# Reading a Minibinder Interface, One Mutation at a Time

The target is a DUF402 domain-containing protein from Bacillales, and the binder is a small helical protein. Every structure and outcome below is computed, by comparing interfaces from a structure prediction model, and none is measured.

Target sequence: MIKLQALKYPDILHYEWEGECLERTDDGMLVWCKPGRKLVHHTKNKVYVMDRPSLEYFSFTEWFTAAMQIENGQIASYYCNVAMPATVHGNVVRFVDLDLDLVKKAESDWQVVDEDEFRDNSVTYQYPEELIHQAVSSLDSLRLKIANGEFPFDETLLRKYVEVVSQSNGNE

Starting binder sequence: SEEEENKKIVKILSKMLNIVLLMMPLVPQMLKALSKDKSLSEEEKEKERDILQEIPEEFLEIAAFLQRQKQQYQ

Predicted starting complex, target first:
């Protein structure tokens, strides 16, 4: 079991959830997040139950995460955070969320979301100038990665683990 | 004045934060270069990789410390 922690800059615990590590390489970790998992919202002191399974990639080398919602063994949507590279300590994977997101839903094109939140949080959490530059630059790099069909947006991870995500008794 | 000294300290801390954050992207480049180095054995590469993989967490820890120090002087 892997505990996943999304932080607000520089180290404020914001979200926490769990999943099963399917693969870890030098470049990142792939986590299978089952239906019925708890999402803890530490800032609001609320717990949500996440009913939809998600295949989640955490880069150790680039400035993004990619969550792939799975329906009927296929990727139904993408939710990607611009984030500082993830780090691992024991069973905990942590990353600093930088607010900017790229989202693709089934019938829509990719959209940048939460630019207002990025602006507001850069003031609230006092983002250094270089952090702002890296977040914006990383959003552009992520757009190019998506446009070019680069890993993980080439679906190789889904194909590699299709039996895991399709045969899970917890699909419901 | 105390206000002017605090502004100087905040400015220095901000520069240090920017330097730490500028160094963060270098670690992936170093890991990539290490994986291509034909002059090292797999055992030597693994040792160097372990060291390099701890550096991003060290940078984040330093950044968090500097951020908190900066807030104390504002």
């Amino acid at each position: 079991m892997i505990k996943l922690q999304a932080l607000k800059y520089p180290d404020i615990l914001h979200y926490e959830w769990e999943g099963e590590c399917l693969e870890r390489t030098d470049d990142g970790m792939l986590v299978w997040c089952k239906p019925g998992r708890k999402l803890v919202h530490h800032t609001k002191n609320k717990v949500y139950v996440m009913d939809r399974p998600s295949l989640e990639y955490f880069s150790f080398t680039e400035w993004f995460t990619a969550a792939m919602q799975i329906e009927n063994g296929q990727i139904a949507s993408y939710y990607c955070n611009v984030a500082m590279p993830a780090t691992v300590h024991g069973n905990v994977v942590r990353f600093v969320d930088l607010d900017l997101d790229l989202v693709k839903k089934a019938e829509s094109d990719w959209q940048v979301v939460d630019e207002d939140e990025f602006r507001d949080n850069s003031v609230t959490y006092q983002y250094p100038e270089e952090l702002i530059h890296q977040a914006v630059s990383s959003l552009d790099s992520l757009r190019l990665k998506i446009a070019n069909g680069e890993f993980p947006f080439d679906e190789t991870l889904l194909r590699k683990y299709v039996e895991v995500v399709s045969q899970s008794n917890g699909n419901e | 004045s105390e206000e002017e000294e605090n502004k100087k300290i905040v400015k220095i801390l901000s520069k240090m934060l920017n330097i730490v954050l500028l160094m963060m992207p270098l670690v992936p480049q170093m890991l990539k270069a290490l994986s291509k180095d034909k002059s090292l054995s797999e055992e030597e590469k693994e040792k160097e990789r372990d060291i390099l993989q701890e550096i991003p967490e060290e940078f984040l820890e330093i950044a968090a410390f500097l951020q908190r120090q900066k807030q104390q002087y504002q």

The binder lays two helices on the target. In the starting model, helix 1 runs past the target's Pro128, Glu130, Leu131 and Gln134, with Met84 and Thr61 further along. Helix 2 meets the target's Asp26, then Thr87 and His89, then Tyr9, Pro10 and Asp11. The site therefore mixes acidic residues with proline and aromatic surfaces. Each trial changes the working design, which is the best version so far, and a mutation is kept only if the result is predicted to be better.

Trial 1. What happens when P25Y puts a large aromatic ring in the middle of helix 1? Prediction: the mutation impairs binding, and the working design stays as it is. The binder's Pro25 rests against the target's Gln134, whereas Tyr25 has no reliably modelled position. The extra bulk may be hard to fit here, though the contacts cannot confirm that.

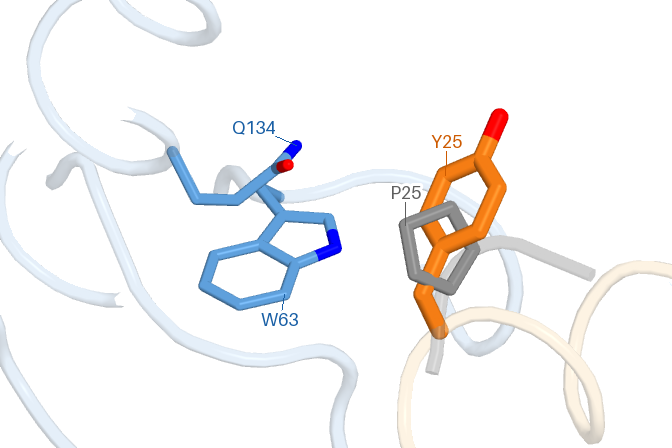
P25Y in close-up, with the old side chain gray, the new one orange, and the target's Trp63 and Gln134 blue. Each close-up shows one of several predicted models, with close polar atoms joined by dashes; the text follows the consensus of the predictions, so the two can differ.

Trial 2. Can helix 1 take a charge at L21K while the binder's tail is trimmed by Q74G? Prediction: binding is impaired by the pair, and neither mutation is kept. Leu21 sits against the target's Pro128, Glu130 and Leu131, and its backbone hydrogen-bonds to Gln134. Gln74 hydrogen-bonds to the target's Gln126, a bond that glycine, with no side chain, cannot replace. Neither new residue is placed with confidence, and the two effects cannot be separated.

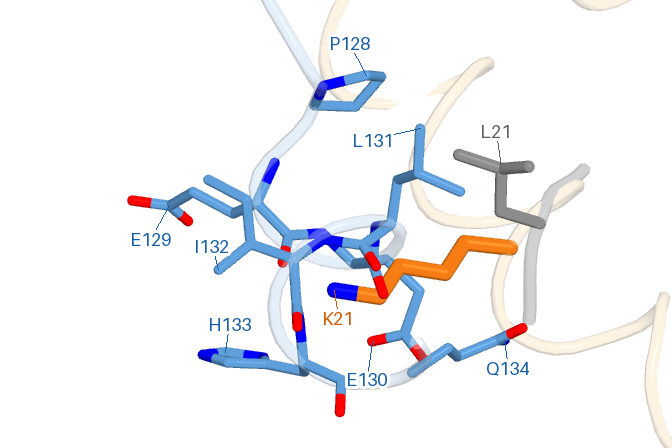
L21K laid onto the earlier design's pose, near the target's Pro128, Glu130, Leu131 and Gln134.

Trial 3. One position along, does L22K suit the target any better than leucine? Prediction: the mutation improves binding, and Lys22 joins the working design. Both Leu22 and Lys22 touch the target's Glu130, but lysine is polar and positively charged, which plausibly suits an acidic neighbor better. The gain comes even though Leu21's backbone hydrogen bond to Gln134 disappears.

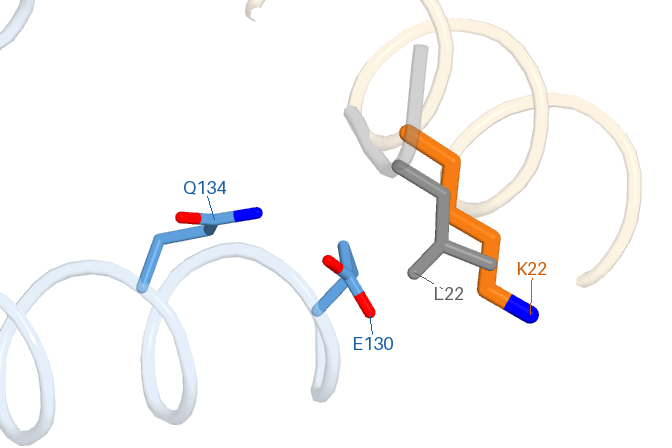
L22K in close-up, with the target's Glu130 and Gln134.

Trial 4. Would a polar side chain do as well as a greasy one at L17Q, early in the helix 1 contact surface? Prediction: affinity hardly moves, so Leu17 stays. Leu17 lies against the target's Pro128. Gln17 keeps that contact and adds a hydrogen bond to Tyr9, but the binder's Gln67 loses its own bond to Tyr9. One plausible reading is that the gain and the loss roughly cancel.

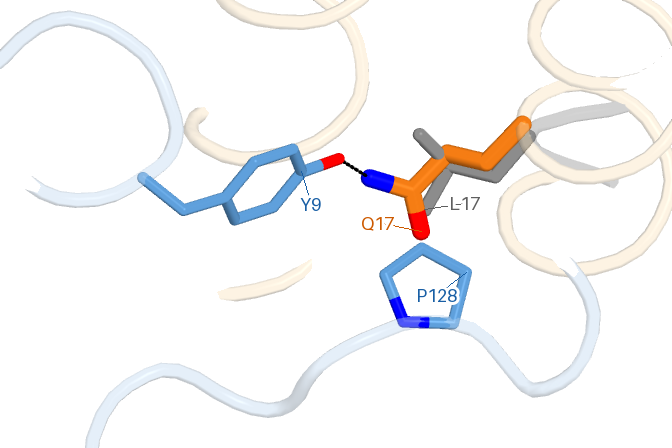
L17Q in close-up, with the target's Tyr9 and Pro128.

Trial 5. Is there room for an aromatic ring at L31Y, near the end of helix 1? Prediction: binding is impaired, and leucine remains. Leu31 has no steady contact with the target at this stage, and Tyr31 gains no trustworthy placement. The contacts do not explain the drop.

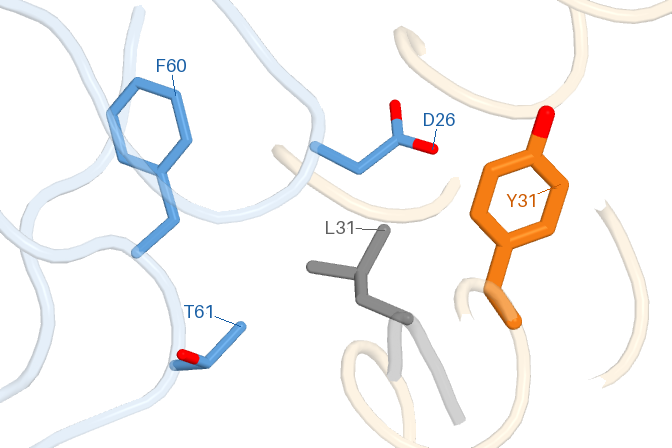
L31Y in close-up, with the target's Asp26, Phe60 and Thr61.

Trial 6. What do three changes along helix 1, L17I, K32R and S35D, do together? Prediction: affinity falls sharply, and all three are dropped. Leu17 touches the target's Pro128, Lys32 lies against Thr61, and Ser35 only grazes Asp26. None of the replacements is confidently placed. Asp35 would bring a negative charge toward an acidic part of the target, a possible source of repulsion, but the trial cannot say which mutation matters most.

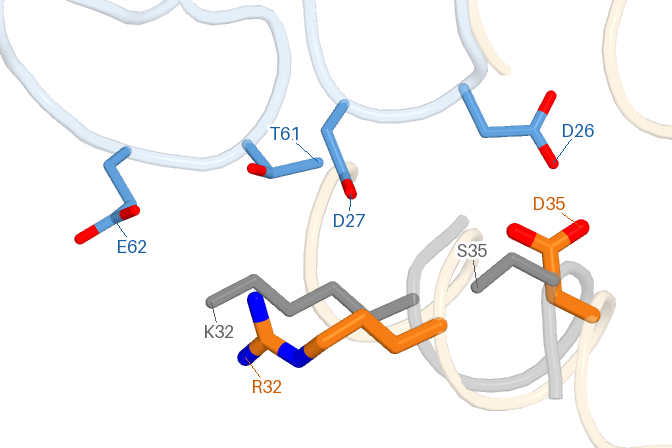
K32R and S35D laid onto the earlier design's pose, near the target's Asp26, Asp27, Thr61 and Glu62.

Trial 7. In helix 2, can R49Q keep the polarity of arginine but do without its charge? Prediction: this single mutation severely impairs binding, and Arg49 stays. Arg49 forms a salt bridge with the target's Asp26. Glutamine is neutral and cannot form one, which is a likely reason for the fall, although Gln49 itself has no confident placement.

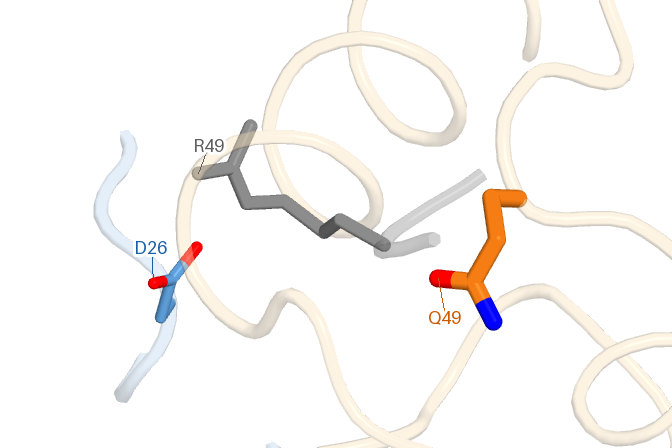
R49Q laid onto the earlier design's pose, beside the target's Asp26.

Trial 8. Back at position 22, does K22T serve as well as lysine? Prediction: binding is impaired, and Lys22 remains. Lysine touches the target's Glu130, while Thr22 has no dependable modelled contact. Threonine is polar but uncharged and shorter; the contacts do not show which difference, if either, is responsible.

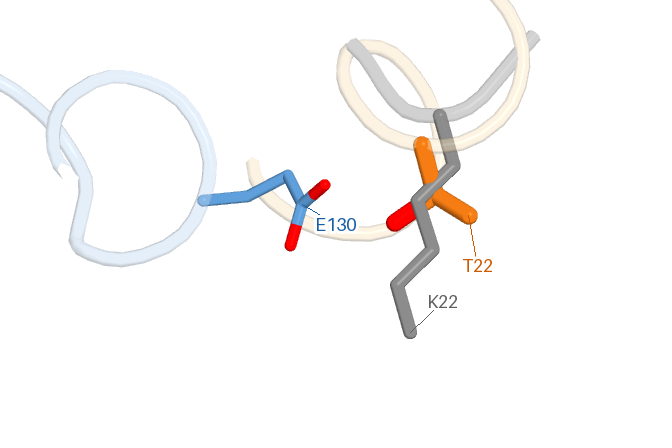
K22T in close-up, with the target's Glu130.

Trial 9. How does the interface respond when P28K adds a charge to helix 1 and R49A removes one from helix 2? Prediction: affinity drops steeply, and both mutations are discarded. Pro28 rests on the target's Thr61, and Arg49 has its salt bridge with Asp26. Alanine cannot make that bridge, which probably contributes, but P28K changes at the same time and neither new residue is confidently placed.

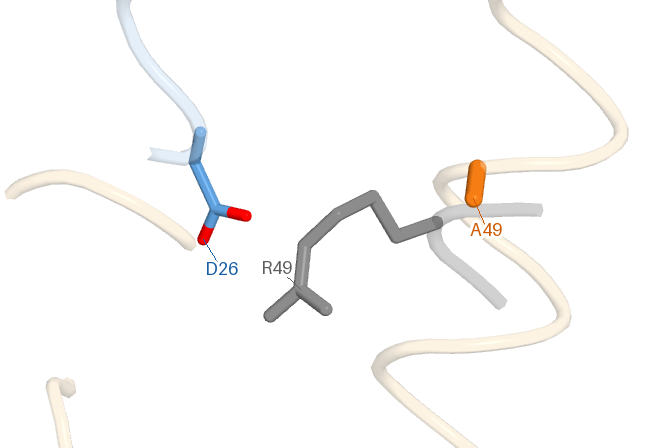
R49A laid onto the earlier design's pose, beside the target's Asp26.

Trial 10. What follows from L21I, a subtle reshaping in helix 1, combined with Q67H, an aromatic ring in helix 2? Prediction: the pair improves binding, and both enter the working design. Ile21 keeps leucine's contacts with the target's Pro128, Glu130 and Leu131. Gln67 touches Tyr9 and hydrogen-bonds to it and to the backbone of Gln126; His67 instead lies against Tyr9, Pro10 and Gln126 and bonds to the backbone of Tyr125. Histidine's flat ring may suit these neighbors, but the two mutations share the credit.

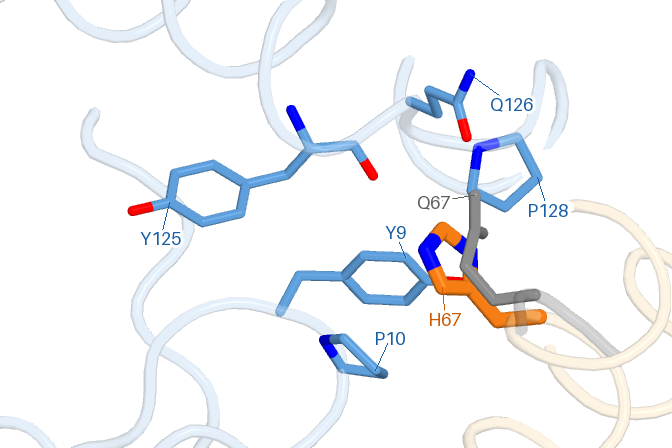
Q67H in close-up, with the target's Tyr9, Pro10, Tyr125, Gln126 and Pro128.

Trial 11. Can the interface absorb N18H in helix 1 along with E57K and H67R in helix 2? Prediction: binding is badly impaired, and none of the three is kept. Asn18 contacts the target's Glu130 and hydrogen-bonds to its backbone, Glu57 has a hydrogen bond to Thr87 and a salt bridge with Arg94, and His67 sits among Tyr9, Pro10 and Gln126. No replacement is placed reliably. Lys57 would reverse the charge facing Arg94, a plausible problem, though not one this trial isolates.

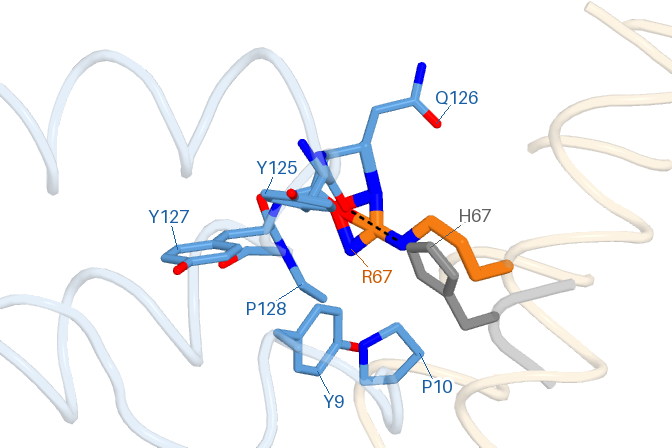
H67R in close-up, with the target's Tyr9, Pro10, Tyr125, Gln126 and Pro128.

Trial 12. What does a large aromatic side chain do at P56F, near the start of helix 2's contact with the target? Prediction: affinity rises strongly from this one mutation, and Phe56 is kept. Pro56 touches the target's Thr87; Phe56 touches Thr87 and also reaches Pro85. The larger nonpolar surface is a likely reason. It appears to outweigh the loss of Glu57's salt bridge with Arg94 and Lys32's with Asp27.

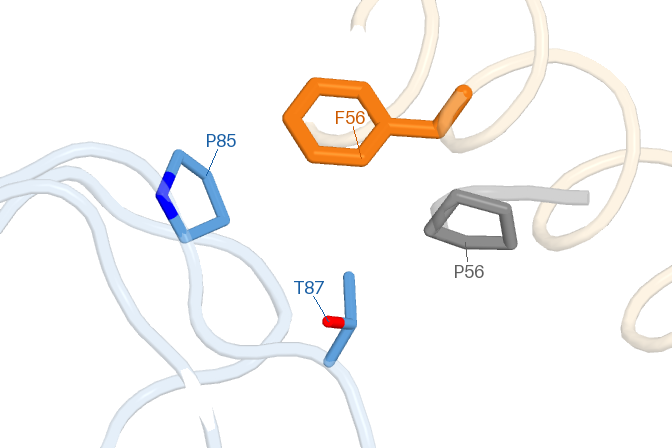
P56F in close-up, with the target's Pro85 and Thr87.

Trial 13. How does the design fare with M30R in helix 1 and R68Y in helix 2? Prediction: binding improves, and both mutations are carried forward. Position 30 has no steady target contact before or after. Arg68 forms a salt bridge with the target's Asp11, whereas Tyr68 hydrogen-bonds to Asp11 and also lies against Pro10. An aromatic ring that can do both is a plausible advantage, but M30R's share remains unknown.

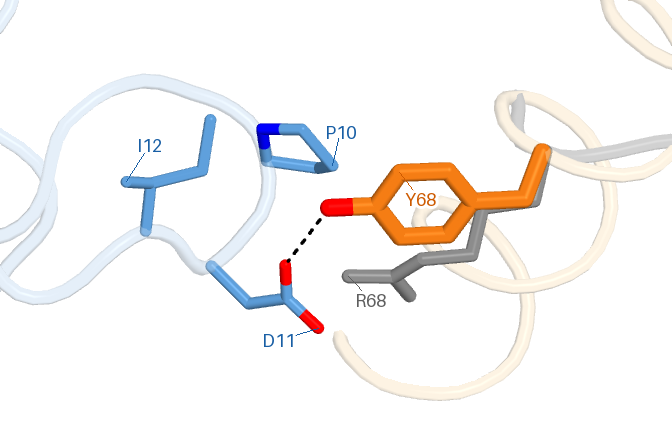
R68Y in close-up, with the target's Pro10, Asp11 and Ile12.

Trial 14. Is one positive charge as good as another at K22R? Prediction: affinity stays about level, so Lys22 is retained. Both side chains touch the target's Glu130, and both are long and positively charged, which fits the lack of change.

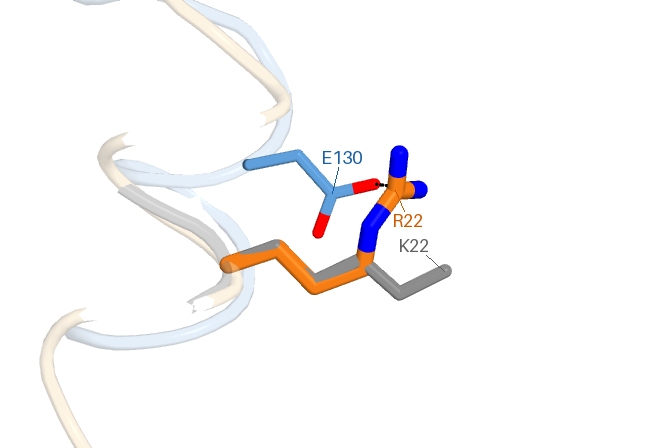
K22R in close-up, with the target's Glu130.

Trial 15. Does position 56 accept a long charged side chain in F56R? Prediction: the mutation greatly impairs binding, and Phe56 stays. Arg56 still touches the target's Thr87 and gains a hydrogen bond to the backbone of Phe60, but it gives up Pro85, and the binder's Pro25 loses Trp63. The new bond apparently does not make up for the lost nonpolar contact.

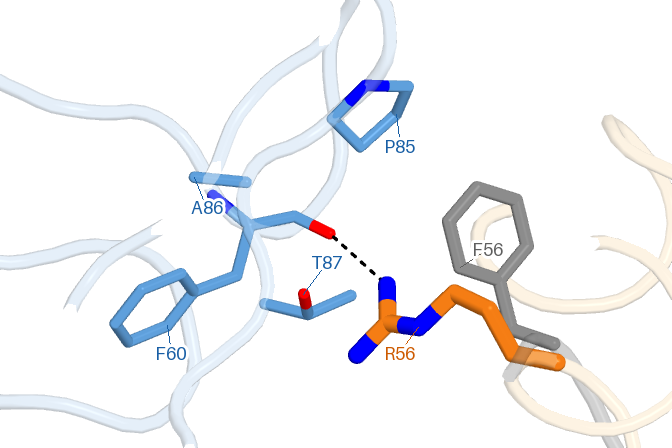
F56R in close-up, with the target's Phe60, Pro85, Ala86 and Thr87.

Trial 16. What if K22N keeps position 22 polar but takes the charge away? Prediction: there is no real change in affinity, and Lys22 remains. Asn22 still touches the target's Glu130. A positive charge therefore seems not to be essential here, which leaves the poorer result for K22T without a simple explanation.

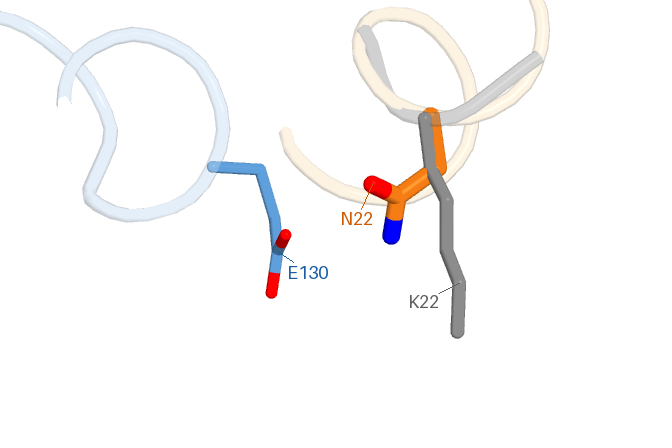
K22N in close-up, with the target's Glu130.

Trial 17. Can two polar residues turn nonpolar, with N18M in helix 1 and E57F in helix 2? Prediction: binding is neither helped nor harmed appreciably, and the working design is unchanged. Met18 still touches the target's Glu130 but lacks asparagine's hydrogen bond to its backbone. Phe57 keeps His89 and loses Thr87. Elsewhere, Ala64 gains Asp11 while Gln74 loses its bond to Gln126, so small gains and losses may offset one another.

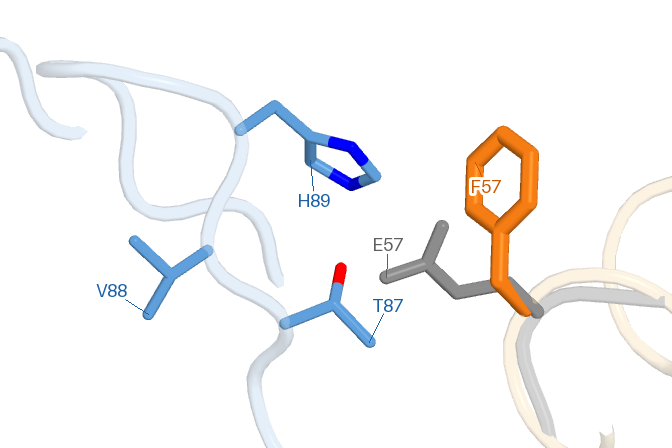
E57F in close-up, with the target's Thr87, Val88 and His89.

Trial 18. What comes of P28S and Q29G in helix 1 together with E61Q in helix 2? Prediction: the trio improves binding, and all three are adopted. Pro28 touches the target's Thr61 and Pro85; Ser28 keeps Thr61 and hydrogen-bonds to Trp63, something proline's side chain cannot do. Met24 also gains Trp63, and Leu31 gains Thr61. Positions 29 and 61 have no steady target contact before or after, yet their influence cannot be ruled out.

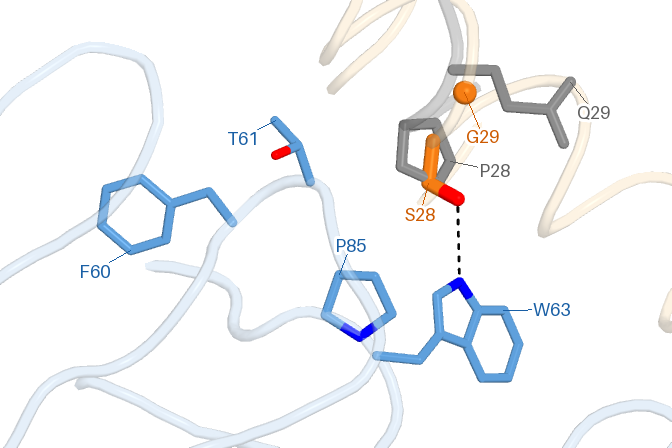
P28S and Q29G in close-up, with the target's Phe60, Thr61, Trp63 and Pro85.

That result is the overall best design, with a predicted affinity far above the starting point.

Final binder sequence: SEEEENKKIVKILSKMLNIVIKMMPLVSGRLKALSKDKSLSEEEKEKERDILQEIFEEFLQIAAFLHYQKQQYQ

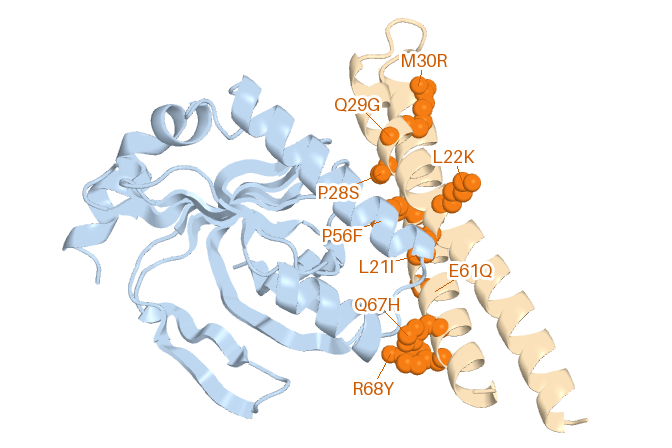
The whole final complex, with the target pale blue, the binder pale orange, and the side chains that differ from the start shown as orange spheres.

What does this target want from a binder? The clearest signals come from mutations tested alone. The predictions favor a large aromatic residue at binder position 56, where phenylalanine meets the target's Pro85 and Thr87; proline and arginine both do much worse. They favor arginine at position 49 to pair with the target's Asp26, since neutral glutamine costs a great deal. Beside the target's Glu130, position 22 does equally well with lysine, arginine or asparagine, while leucine and threonine are less favorable.

Other lessons are softer because mutations came together. Tyrosine at 68 and histidine at 67 appear to suit the target's Tyr9, Pro10 and Asp11, and serine at 28 appears to suit Thr61 and Trp63. Isoleucine at 21 keeps the nonpolar contact with Leu131. Position 17 takes leucine or glutamine equally well, and positions 18 and 57 tolerate nonpolar replacements as a pair.

As for what to avoid, the predictions disfavor tyrosine at 25 and 31, and any loss of the charge at 49. Combinations that disturb several contact positions at once also fare badly, though which member does the damage stays open. Size and aromaticity help at 56 but not everywhere, so each choice should answer to the target residues nearest to it.